# Reviewing substitutions in a minibinder against a Hyphomicrobiales histidine kinase

The site on this histidine kinase from Hyphomicrobiales posed a problem of mixed chemistry. Aliphatic and aromatic side chains lay close to acidic, basic and amide groups, on a surface assembled from helices, strands and loops. A binder had to cover nonpolar surface while compensating any polar groups that it cut off from water.

Target sequence: MPGLLRPEDLKMISLDAETEEYNRERDLKKKKAQQDKELREAFMSRKVAEKALAIDRVNNAIRIAAQNGQHHLQVITFPSSYCSDGGRRINIADPEWPTTLTGFAKDAYEFYDTELRPLGYKLRAEIISFPGGMPGEVAMSLAW

Starting minibinder, 63 residues: MEEEDRIVRLEFNYQVEIYKEQGMSAQEFIDSLMFYFGKLPGDVSDELIEEFKKELEELEKKQ

Predicted complex (target, then binder):
């Protein structure tokens, strides 16, 4: 007949649970770090499609957004750490913020500057989250 | 499974987490993803894109 648990049994149960939680948290952190590395690498290598295809896709996206009553379209979202200055110029709305872009964001900006800006479109960037009070994510949006 | 599809899935999952934080409508998010993934140089299949759309519609219904 099983007896009642003793206080020392409960302490061991708690220690085992703490150990399992520590191991689970450690494994999740390793997986997250690998995923973050892969995401950054993909972002850094991604290019805007060939001009004709890119124009067609942009037209389709902005037409749908306009039909839904929108005056803007979010183009991409990425961690502020991907910027060469950690998102600082974007955060303070420095007009030189485009010089801090890297990877796909830089390529997308260059496409915008060449093809969309002459037509009157605006491209905006803002910090959309502040985890722990520090800049988190950047969102780049096309506006009209 | 192709390594490129796995990476595209990771990119999608990342963008979904941002969507949840921004309060965007599902349609705004779908339009943004089609802009982003539509610029991929032919690596994203139509089937995967349709899968993503269905996942977003399910998320919208839960709200």
């Amino acid at each position: 007949m099983p007896g009642l648990l003793r206080p020392e049994d409960l302490k061991m149960i708690s220690l085992d649970a703490e150990t399992e939680e520590y191991n689970r948290e450690r494994d999740l952190k390793k997986k997250k770090a690998q995923q973050d590395k892969e995401l950054r690498e993909a972002f850094m290598s991604r290019k805007v499609a060939e001009k004709a295809l890119a124009i067609d896709r942009v037209n389709n996206a902005i037409r749908i957004a306009a039909q839904n009553g929108q005056h803007h379209l979010q183009v991409i979202t990425f961690p502020s750490s991907y910027c060469s200055d950690g998102g600082r110029r974007i955060n303070i709305a420095d007009p030189e913020w485009p010089t801090t872009l890297t990877g796909f964001a830089k390529d997308a900006y260059e496409f915008y500057d060449t093809e969309l800006r002459p037509l009157g479109y605006k491209l905006r960037a803002e910090i959309i989250s502040f985890p722990g009070g520090m800049p988190g994510e950047v969102a780049m949006s096309l506006a009209w | 499974m192709e390594e490129e599809d796995r990476i595209v899935r990771l990119e999608f999952n990342y963008q979904v987490e941002i969507y949840k934080e921004q309060g965007m409508s599902a349609q705004e998010f779908i339009d943004s993803l089609m802009f982003y993934f539509g610029k991929l140089p032919g690596d994203v299949s139509d089937e995967l894109i349709e899968e993503f759309k269905k996942e977003l519609e399910e998320l919208e219904k839960k709200q």

Every structure and outcome described here was computed, so each reflects a prediction about the interface and none is a laboratory measurement.

The starting binder met the target mainly through two helices. On the first, Leu10 and Tyr14 lay against target Leu39, while Arg6 and Glu11 formed salt bridges with target Glu38 and Arg46, respectively. On the second, Ser32 hydrogen-bonded to the backbone of target Gln74, and Phe35 and Tyr36 covered largely nonpolar surface. A script chose the substitutions, and each mutant was built on and compared with the current lead, meaning the best design up to that point.

## L40F

Carrying L40F, the binder was essentially unchanged in predicted binding relative to the starting design. Binder Leu40, in the loop after the second helix, rested against target Arg46, and phenylalanine did the same. The larger ring found no additional partner, and the substitution was not kept.

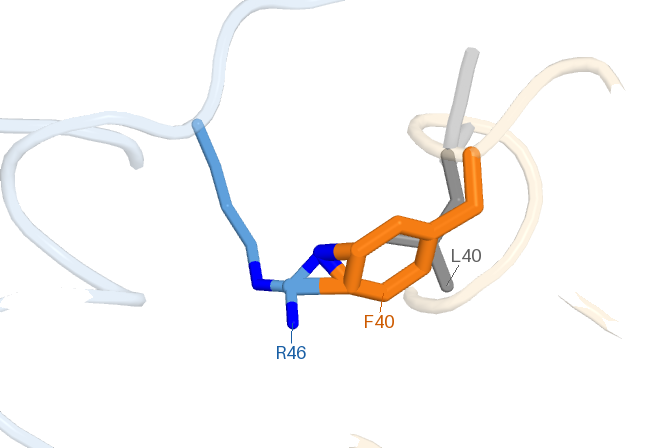
Close-up of L40F with target Arg46, showing the old side chain in gray, the new one in orange and the target in blue. In every panel, a dashed line is a polar contact in that particular model; some don't hold up in repeat predictions, and the text doesn't count them.

## E28K

The predicted change in binding for E28K was negligible. Binder Glu28, on the second helix, only grazed target Gln70, and lysine engaged it no better. Reversing the charge apparently mattered little at so loose a contact, and the starting design remained the current lead.

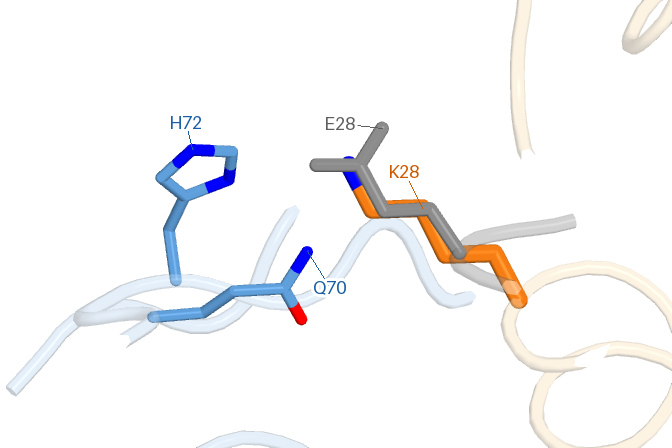
Close-up of E28K with target Gln70 and His72.

## Y14R

When Y14R was put into the starting binder, predicted affinity for the target held. Binder Tyr14 had lain against target Leu39, Phe78 and Pro79. Arginine instead hydrogen-bonded to the backbone of target Thr77 and formed a salt bridge with target Glu137, while binder Glu11 lost its salt bridge to target Arg46. The gains and losses may have cancelled, and the substitution was not adopted in this design.

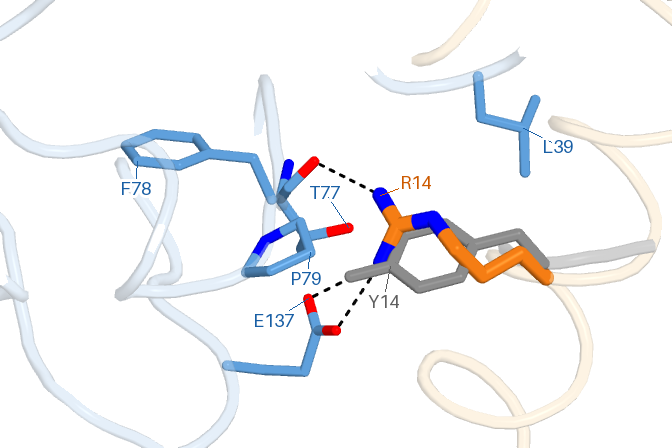
Close-up of Y14R with target Leu39, Thr77, Phe78, Pro79 and Glu137.

## L10V

Carrying L10V, the binder formed an interaction predicted to be weaker than that of the current lead. Binder Leu10 had nestled against Gln35, Glu38 and Leu39 on a target helix. The mutant could not be placed reliably, so its contacts were unknown. Valine is shorter and less suited to a helix, either of which could have loosened this packing. Leucine stayed.

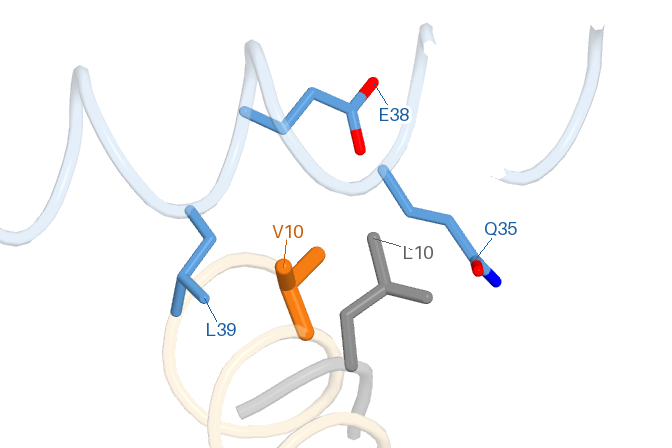
Close-up of L10V with target Gln35, Glu38 and Leu39.

## L10F

With L10F, the binder was impaired in predicted binding relative to the current lead. Again no trustworthy arrangement of the complex emerged. Since both a smaller and a larger hydrophobic residue fared worse, the surface around target Gln35, Glu38 and Leu39 probably selected for the shape of leucine, which was retained.

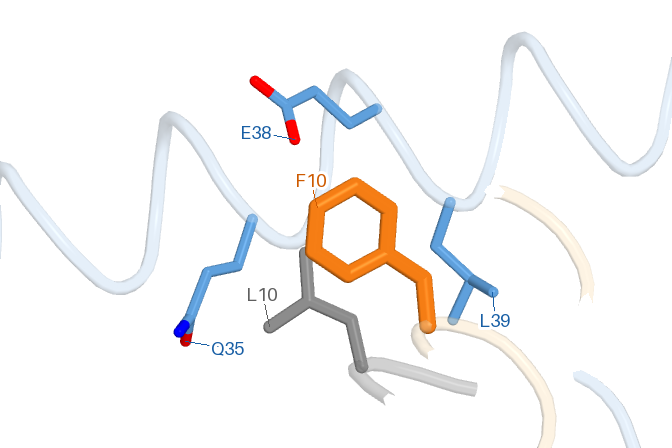
Close-up of L10F with target Gln35, Glu38 and Leu39.

## L40I

For L40I, the computed change in binding was effectively none. Isoleucine gave up the contact between binder Leu40 and target Arg46 and only brushed target Arg57. Binder Asp43, however, picked up a salt bridge with target Arg46, which may have made up the difference. The starting design remained the current lead.

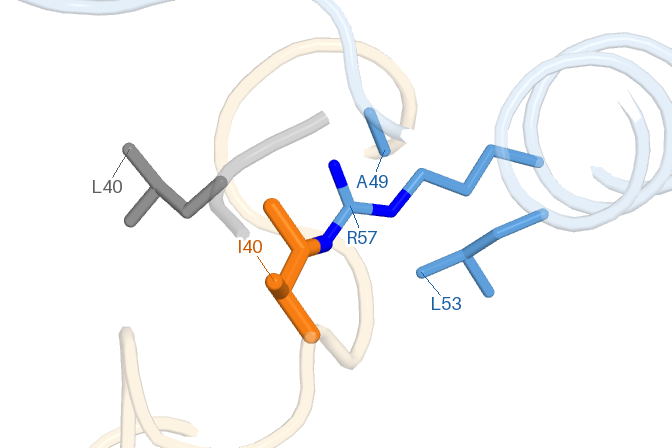
Close-up of L40I with target Ala49, Leu53 and Arg57, with the earlier binder superposed on the new pose.

## E28Q

When E28Q was introduced, predicted affinity for the target rose. Where binder Glu28 had scarcely reached target Gln70, glutamine settled against it. Elsewhere, binder Phe35 gained contact with target Val48 and Phe111, and binder Glu11 added packing against target Arg46. Binder Gly38 lost its backbone hydrogen bond to target Arg57, and binder Lys39 left target Phe104.

Removal of the negative charge was unlikely to be the whole explanation, because lysine had also removed it without benefit. A neutral amide may have been a better neighbour for the target's amide, allowing the helix to seat differently. This mutant became the current lead.

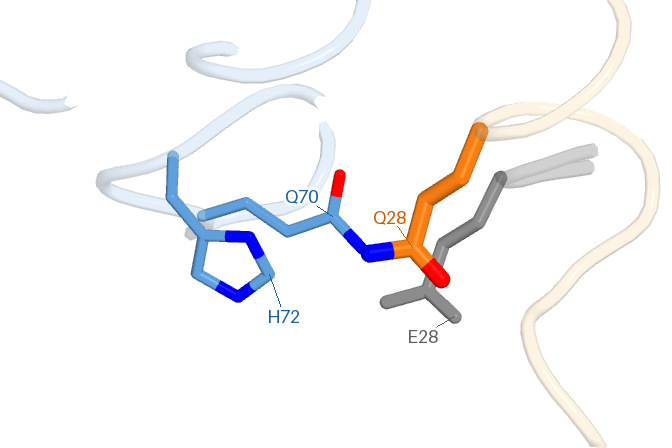
Close-up of E28Q with target Gln70 and His72.

## E11D

The E11D mutant formed a weaker modelled interaction than the current lead did. Binder Glu11, on the first helix, had touched target Leu39, Ala42 and Arg46 and formed a salt bridge with that arginine. No dependable placement was found for the mutant. Aspartate preserves the charge, so its shorter reach or poorer fit in a helix was the likelier cause. Glutamate was kept.

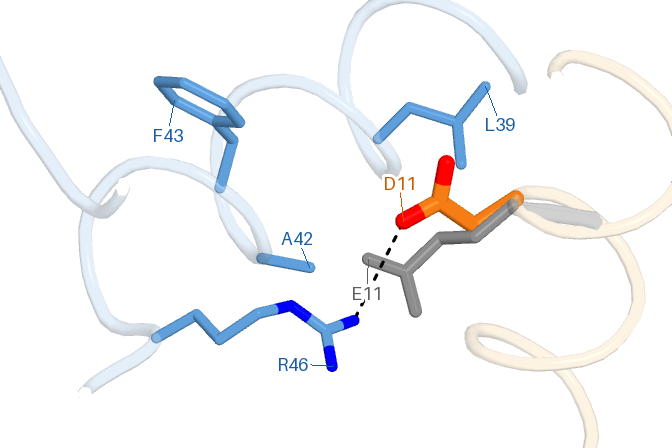
Close-up of E11D with target Leu39, Ala42, Phe43 and Arg46.

## K39L

Carrying K39L, the binder was greatly improved in predicted binding over the current lead. Binder Lys39, at the end of the second helix, had made only glancing contact with target Ala49 and Arg57. Leucine lodged among target Val48, Val58, Phe104 and Phe111, and its backbone hydrogen-bonded to that of target Ala49.

The binder also shifted on the target. Its Tyr14 gained packing and a hydrogen bond with target Glu137, and its Gln27 met target Asn68, while its Ile7 and Glu11 shed some packing. The gain most plausibly came from filling a hydrophobic pocket, where burying a charged lysine would have been costly. E28Q/K39L became the current lead.

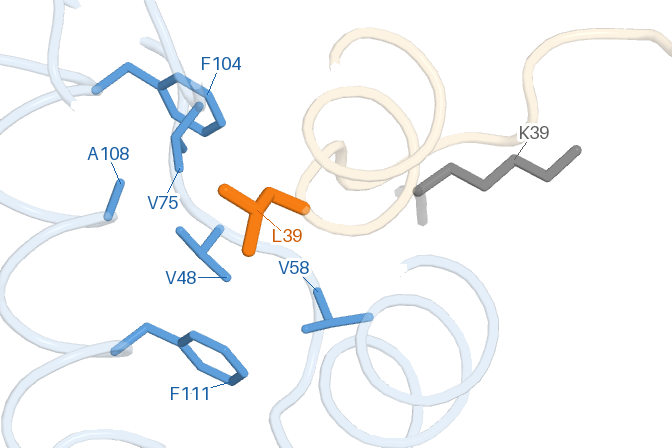
Close-up of K39L with target Val48, Val58, Val75, Phe104, Ala108 and Phe111, with the earlier binder superposed on the new pose.

## D31N

No appreciable change in binding was predicted for D31N. Binder Asp31, on the second helix, had sat against target Ala65 and hydrogen-bonded to target Asn68 and Gln70. Asparagine kept all but the bond to Asn68. Binder Tyr14 also parted from target Glu137, and binder Pro41 from target Arg46. The charge at binder position 31 seemed dispensable, but removing it offered no advantage, and the current lead stood.

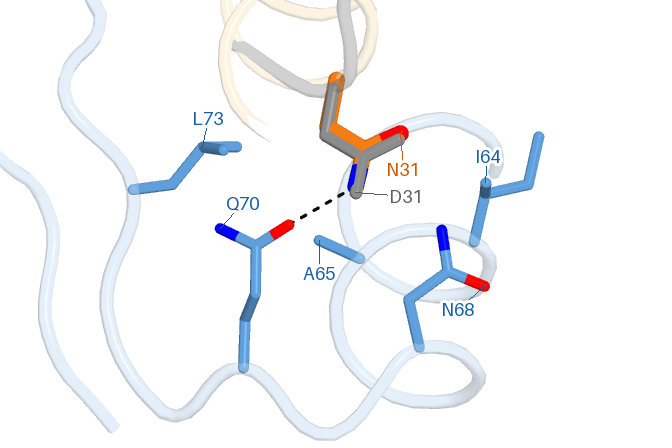
Close-up of D31N with target Ile64, Ala65, Asn68, Gln70 and Leu73.

## S32E

When S32E was put into the binder, predicted affinity fell sharply. Binder Ser32 had fitted against target Gln74 and hydrogen-bonded to its backbone, within a strand. The mutant had no reliable bound position. Glutamate probably crowded this close approach, and its carboxylate could not donate a hydrogen bond as the serine hydroxyl could. Serine stayed.

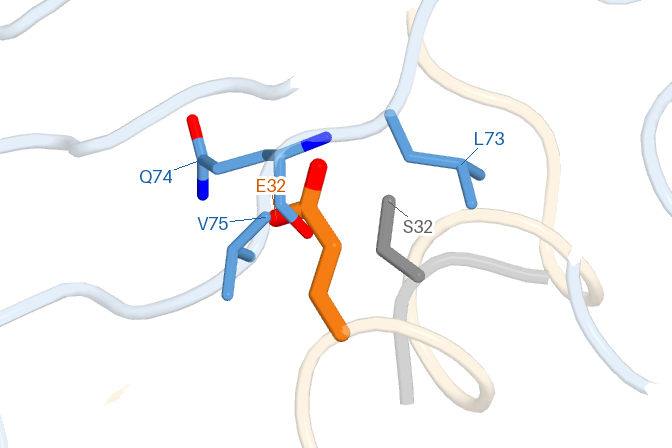
Close-up of S32E with target Leu73, Gln74 and Val75, with the mutant superposed on the earlier design's pose.

## V44K

Carrying V44K, the binder formed an interaction expected to be weaker than that of the current lead. Neither side chain at this loop position made lasting contact with the target. Binder Glu11, Ser32 and Pro41 lost packing against target Leu39, Gln74 and Arg46, respectively, although binder Met34 gained contact with target Ile64. The effect appeared indirect, perhaps acting through the shape of the loop, and valine was retained.

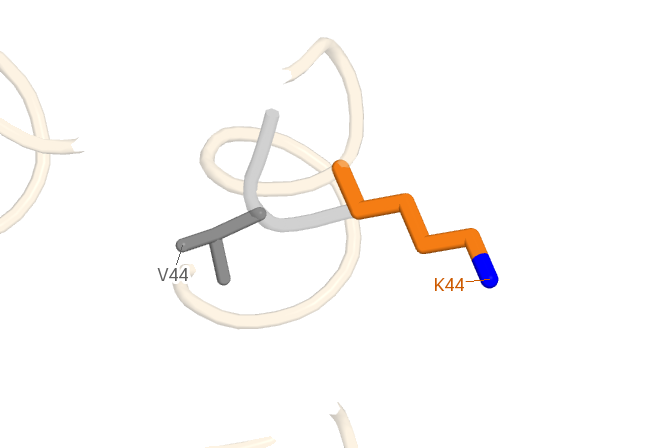
Close-up of V44K, with no target residue near enough to be drawn.

## Y14R on E28Q/K39L

With Y14R added, the binder was improved in predicted binding relative to the current lead. Binder Tyr14 had contacted target Leu39, Phe78 and Pro79, along with Glu137, to which it hydrogen-bonded. Arginine formed a salt bridge with target Glu137 and hydrogen bonds to both the backbone and the side chain of target Thr77.

Binder Gln15 gained a hydrogen bond to target Gln74, and binder Ile7 and Gln28 packed against target Ala42 and Gln70, respectively. In exchange, binder Glu11 lost its contact with target Leu39 and its salt bridge to target Arg46, and binder Ile18 left target Thr77.

The same substitution had been neutral in the starting design. The shift that accompanied K39L may have positioned the guanidinium group to engage the target's threonine more fully, which suggested that a neutral substitution can deserve another test once the binder has moved. Y14R/E28Q/K39L became the current lead.

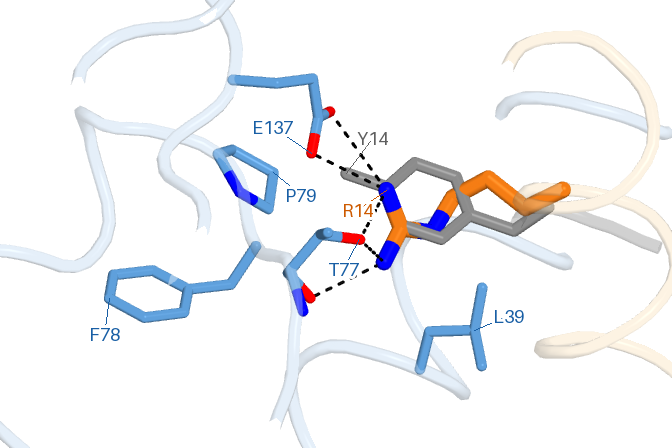
Close-up of Y14R with target Leu39, Thr77, Phe78, Pro79 and Glu137.

## D31N on Y14R/E28Q/K39L

The computed change in binding for D31N was again negligible. Asparagine preserved the packing against target Ala65 and the hydrogen bond to target Gln70, but lost the packing against Gln70 and the bond to target Asn68. Binder Gln15 lost its bond to target Gln74, and binder Gln27 its contact with target Asn68. The position thus accepted an acid or an amide in both backgrounds, and aspartate was carried forward.

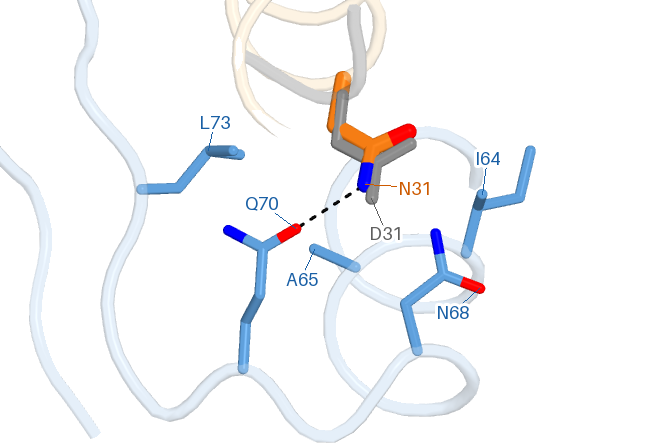
Close-up of D31N with target Ile64, Ala65, Asn68, Gln70 and Leu73.

## L40A

When L40A was introduced, predicted affinity dropped steeply. In the current lead, binder Leu40 lay against target Arg46 and Phe104, with its backbone hydrogen-bonded to target Arg57. Alanine merely skimmed Arg57, and binder Gln15, Gln27 and Gln28 lost contacts farther away. New packing by binder Arg14 and Phe37 did not compensate. A methyl group was probably too small to hold the loop against the target, and leucine was kept.

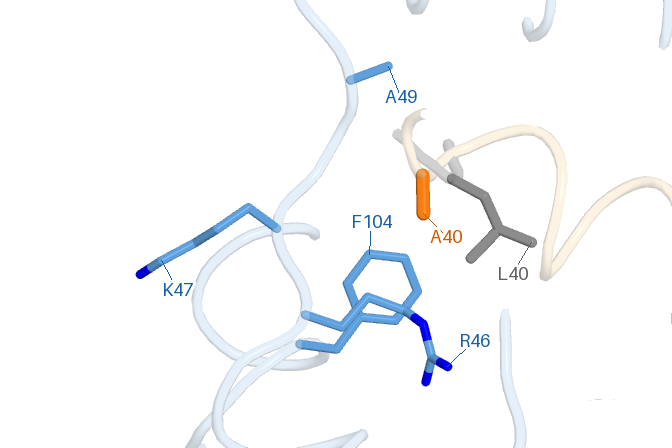
Close-up of L40A with target Arg46, Lys47, Ala49 and Phe104.

## F29R

The F29R mutant formed a far weaker modelled interaction than the current lead did. Neither residue at this position on the second helix touched the target consistently, so direct contacts did not explain the result. Binder Ile7 and Met24 lost packing against target Ala42 and Gln74, binder Gln15 switched from target Gln74 to Thr77, and binder Ile18 met target Glu137. Phenylalanine may have supported the binder's own core, where a charge could have disturbed the helices. It was retained.

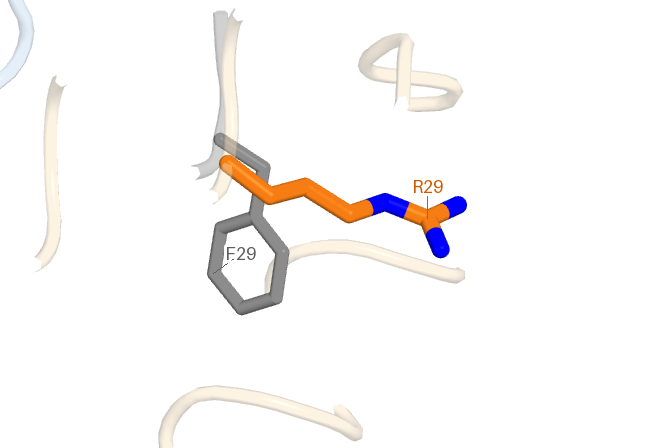
Close-up of F29R, with no target residue near enough to be drawn.

## Q27H

Carrying Q27H, the binder was about level with the current lead in predicted binding. Binder Gln27, on the second helix, had leaned on target Asn68, whereas histidine found no regular partner. That contact apparently contributed little, and the current lead stood.

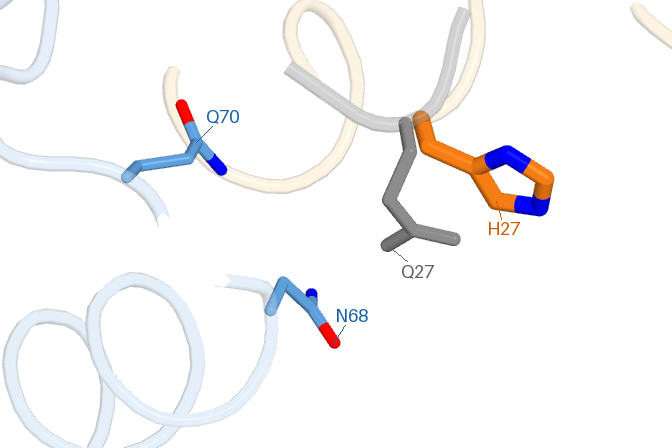
Close-up of Q27H with target Asn68 and Gln70.

## L40Q

The predicted change in binding for L40Q was a large decrease. Glutamine abandoned the contacts of binder Leu40 with target Arg46, Phe104 and Arg57 and lay against target Leu53 instead. The binder shifted, gaining contacts through its Phe35, Tyr36 and Phe37, but its Arg14 lost a hydrogen bond to target Thr77, and its Gln15 and Met24 lost their interactions with target Gln74.

Together with alanine, glutamine suggested that this position needed both bulk and nonpolar character. The tolerance of phenylalanine and isoleucine fitted that reading, although they were tested only in the starting design. Leucine stayed.

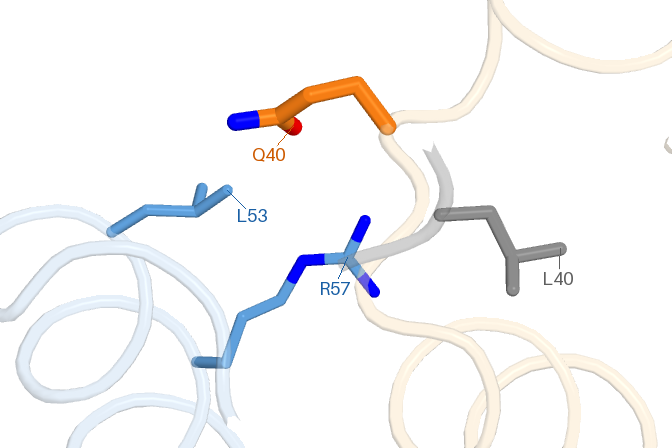
Close-up of L40Q with target Leu53 and Arg57, with the earlier binder superposed on the new pose.

## S32T

When S32T was put into the binder, predicted affinity fell. Threonine still touched target Gln74 but lacked the hydrogen bond that binder Ser32 had made to its backbone, and binder Gln15 also lost its bond to that residue. The added methyl group may have turned the hydroxyl away from its partner. As with glutamate, the position seemed to leave little room, and serine was kept.

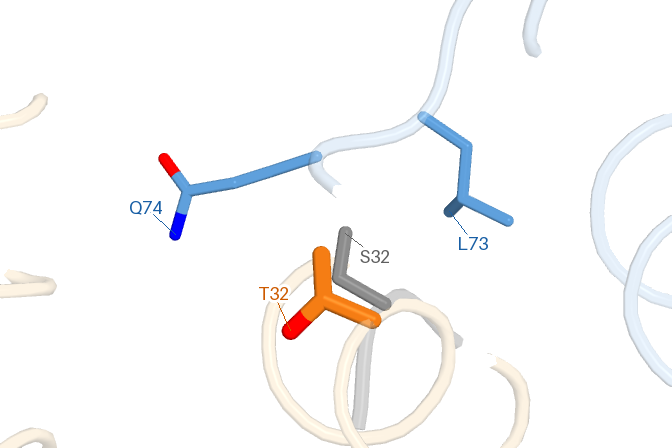
Close-up of S32T with target Leu73 and Gln74.

## Y14R/E28Q/K39L

The best design overall carried Y14R/E28Q/K39L. It was predicted to bind far better than the starting design, and its interface was modelled with confidence.

Final sequence: MEEEDRIVRLEFNRQVEIYKEQGMSAQQFIDSLMFYFGLLPGDVSDELIEEFKKELEELEKKQ

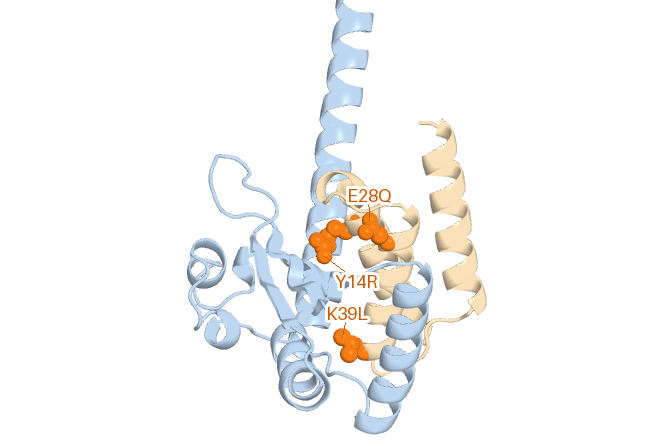
The whole final complex, with the target in pale blue, the binder in pale orange and the side chains of Y14R/E28Q/K39L as orange spheres.

## What the predictions favored

Above all, the predictions favored hydrophobic side chains where the binder's second helix ran into the loop. Leucine at binder position 39, facing target Val48, Val58 and Phe111 in the final design, gave the largest gain. Binder position 40 called for a bulky nonpolar residue against target Arg46 and Phe104. Binder Phe35 and Tyr36 covered nearby nonpolar surface, including target Val75 and Ile76, though neither was varied.

Along the target's strands, the predictions favored well-placed polar groups: serine at binder position 32 for the backbone of target Gln74 and, once E28Q/K39L was present, arginine at binder position 14 for target Thr77 and Glu137. Elsewhere on the binder, they preferred neutral Gln28 beside target Gln70, Leu10 against target Gln35 and Leu39, and glutamate over aspartate at position 11. Binder positions 27 and 31 tolerated the polar replacements tried.

The changes to avoid in the binder, on this computed evidence, were resizing Leu10, shortening Glu11, enlarging Ser32, and making Leu40 small or polar. Positive charges in place of binder Phe29 or Val44 were also disfavored, even though neither residue made sustained contact with the target.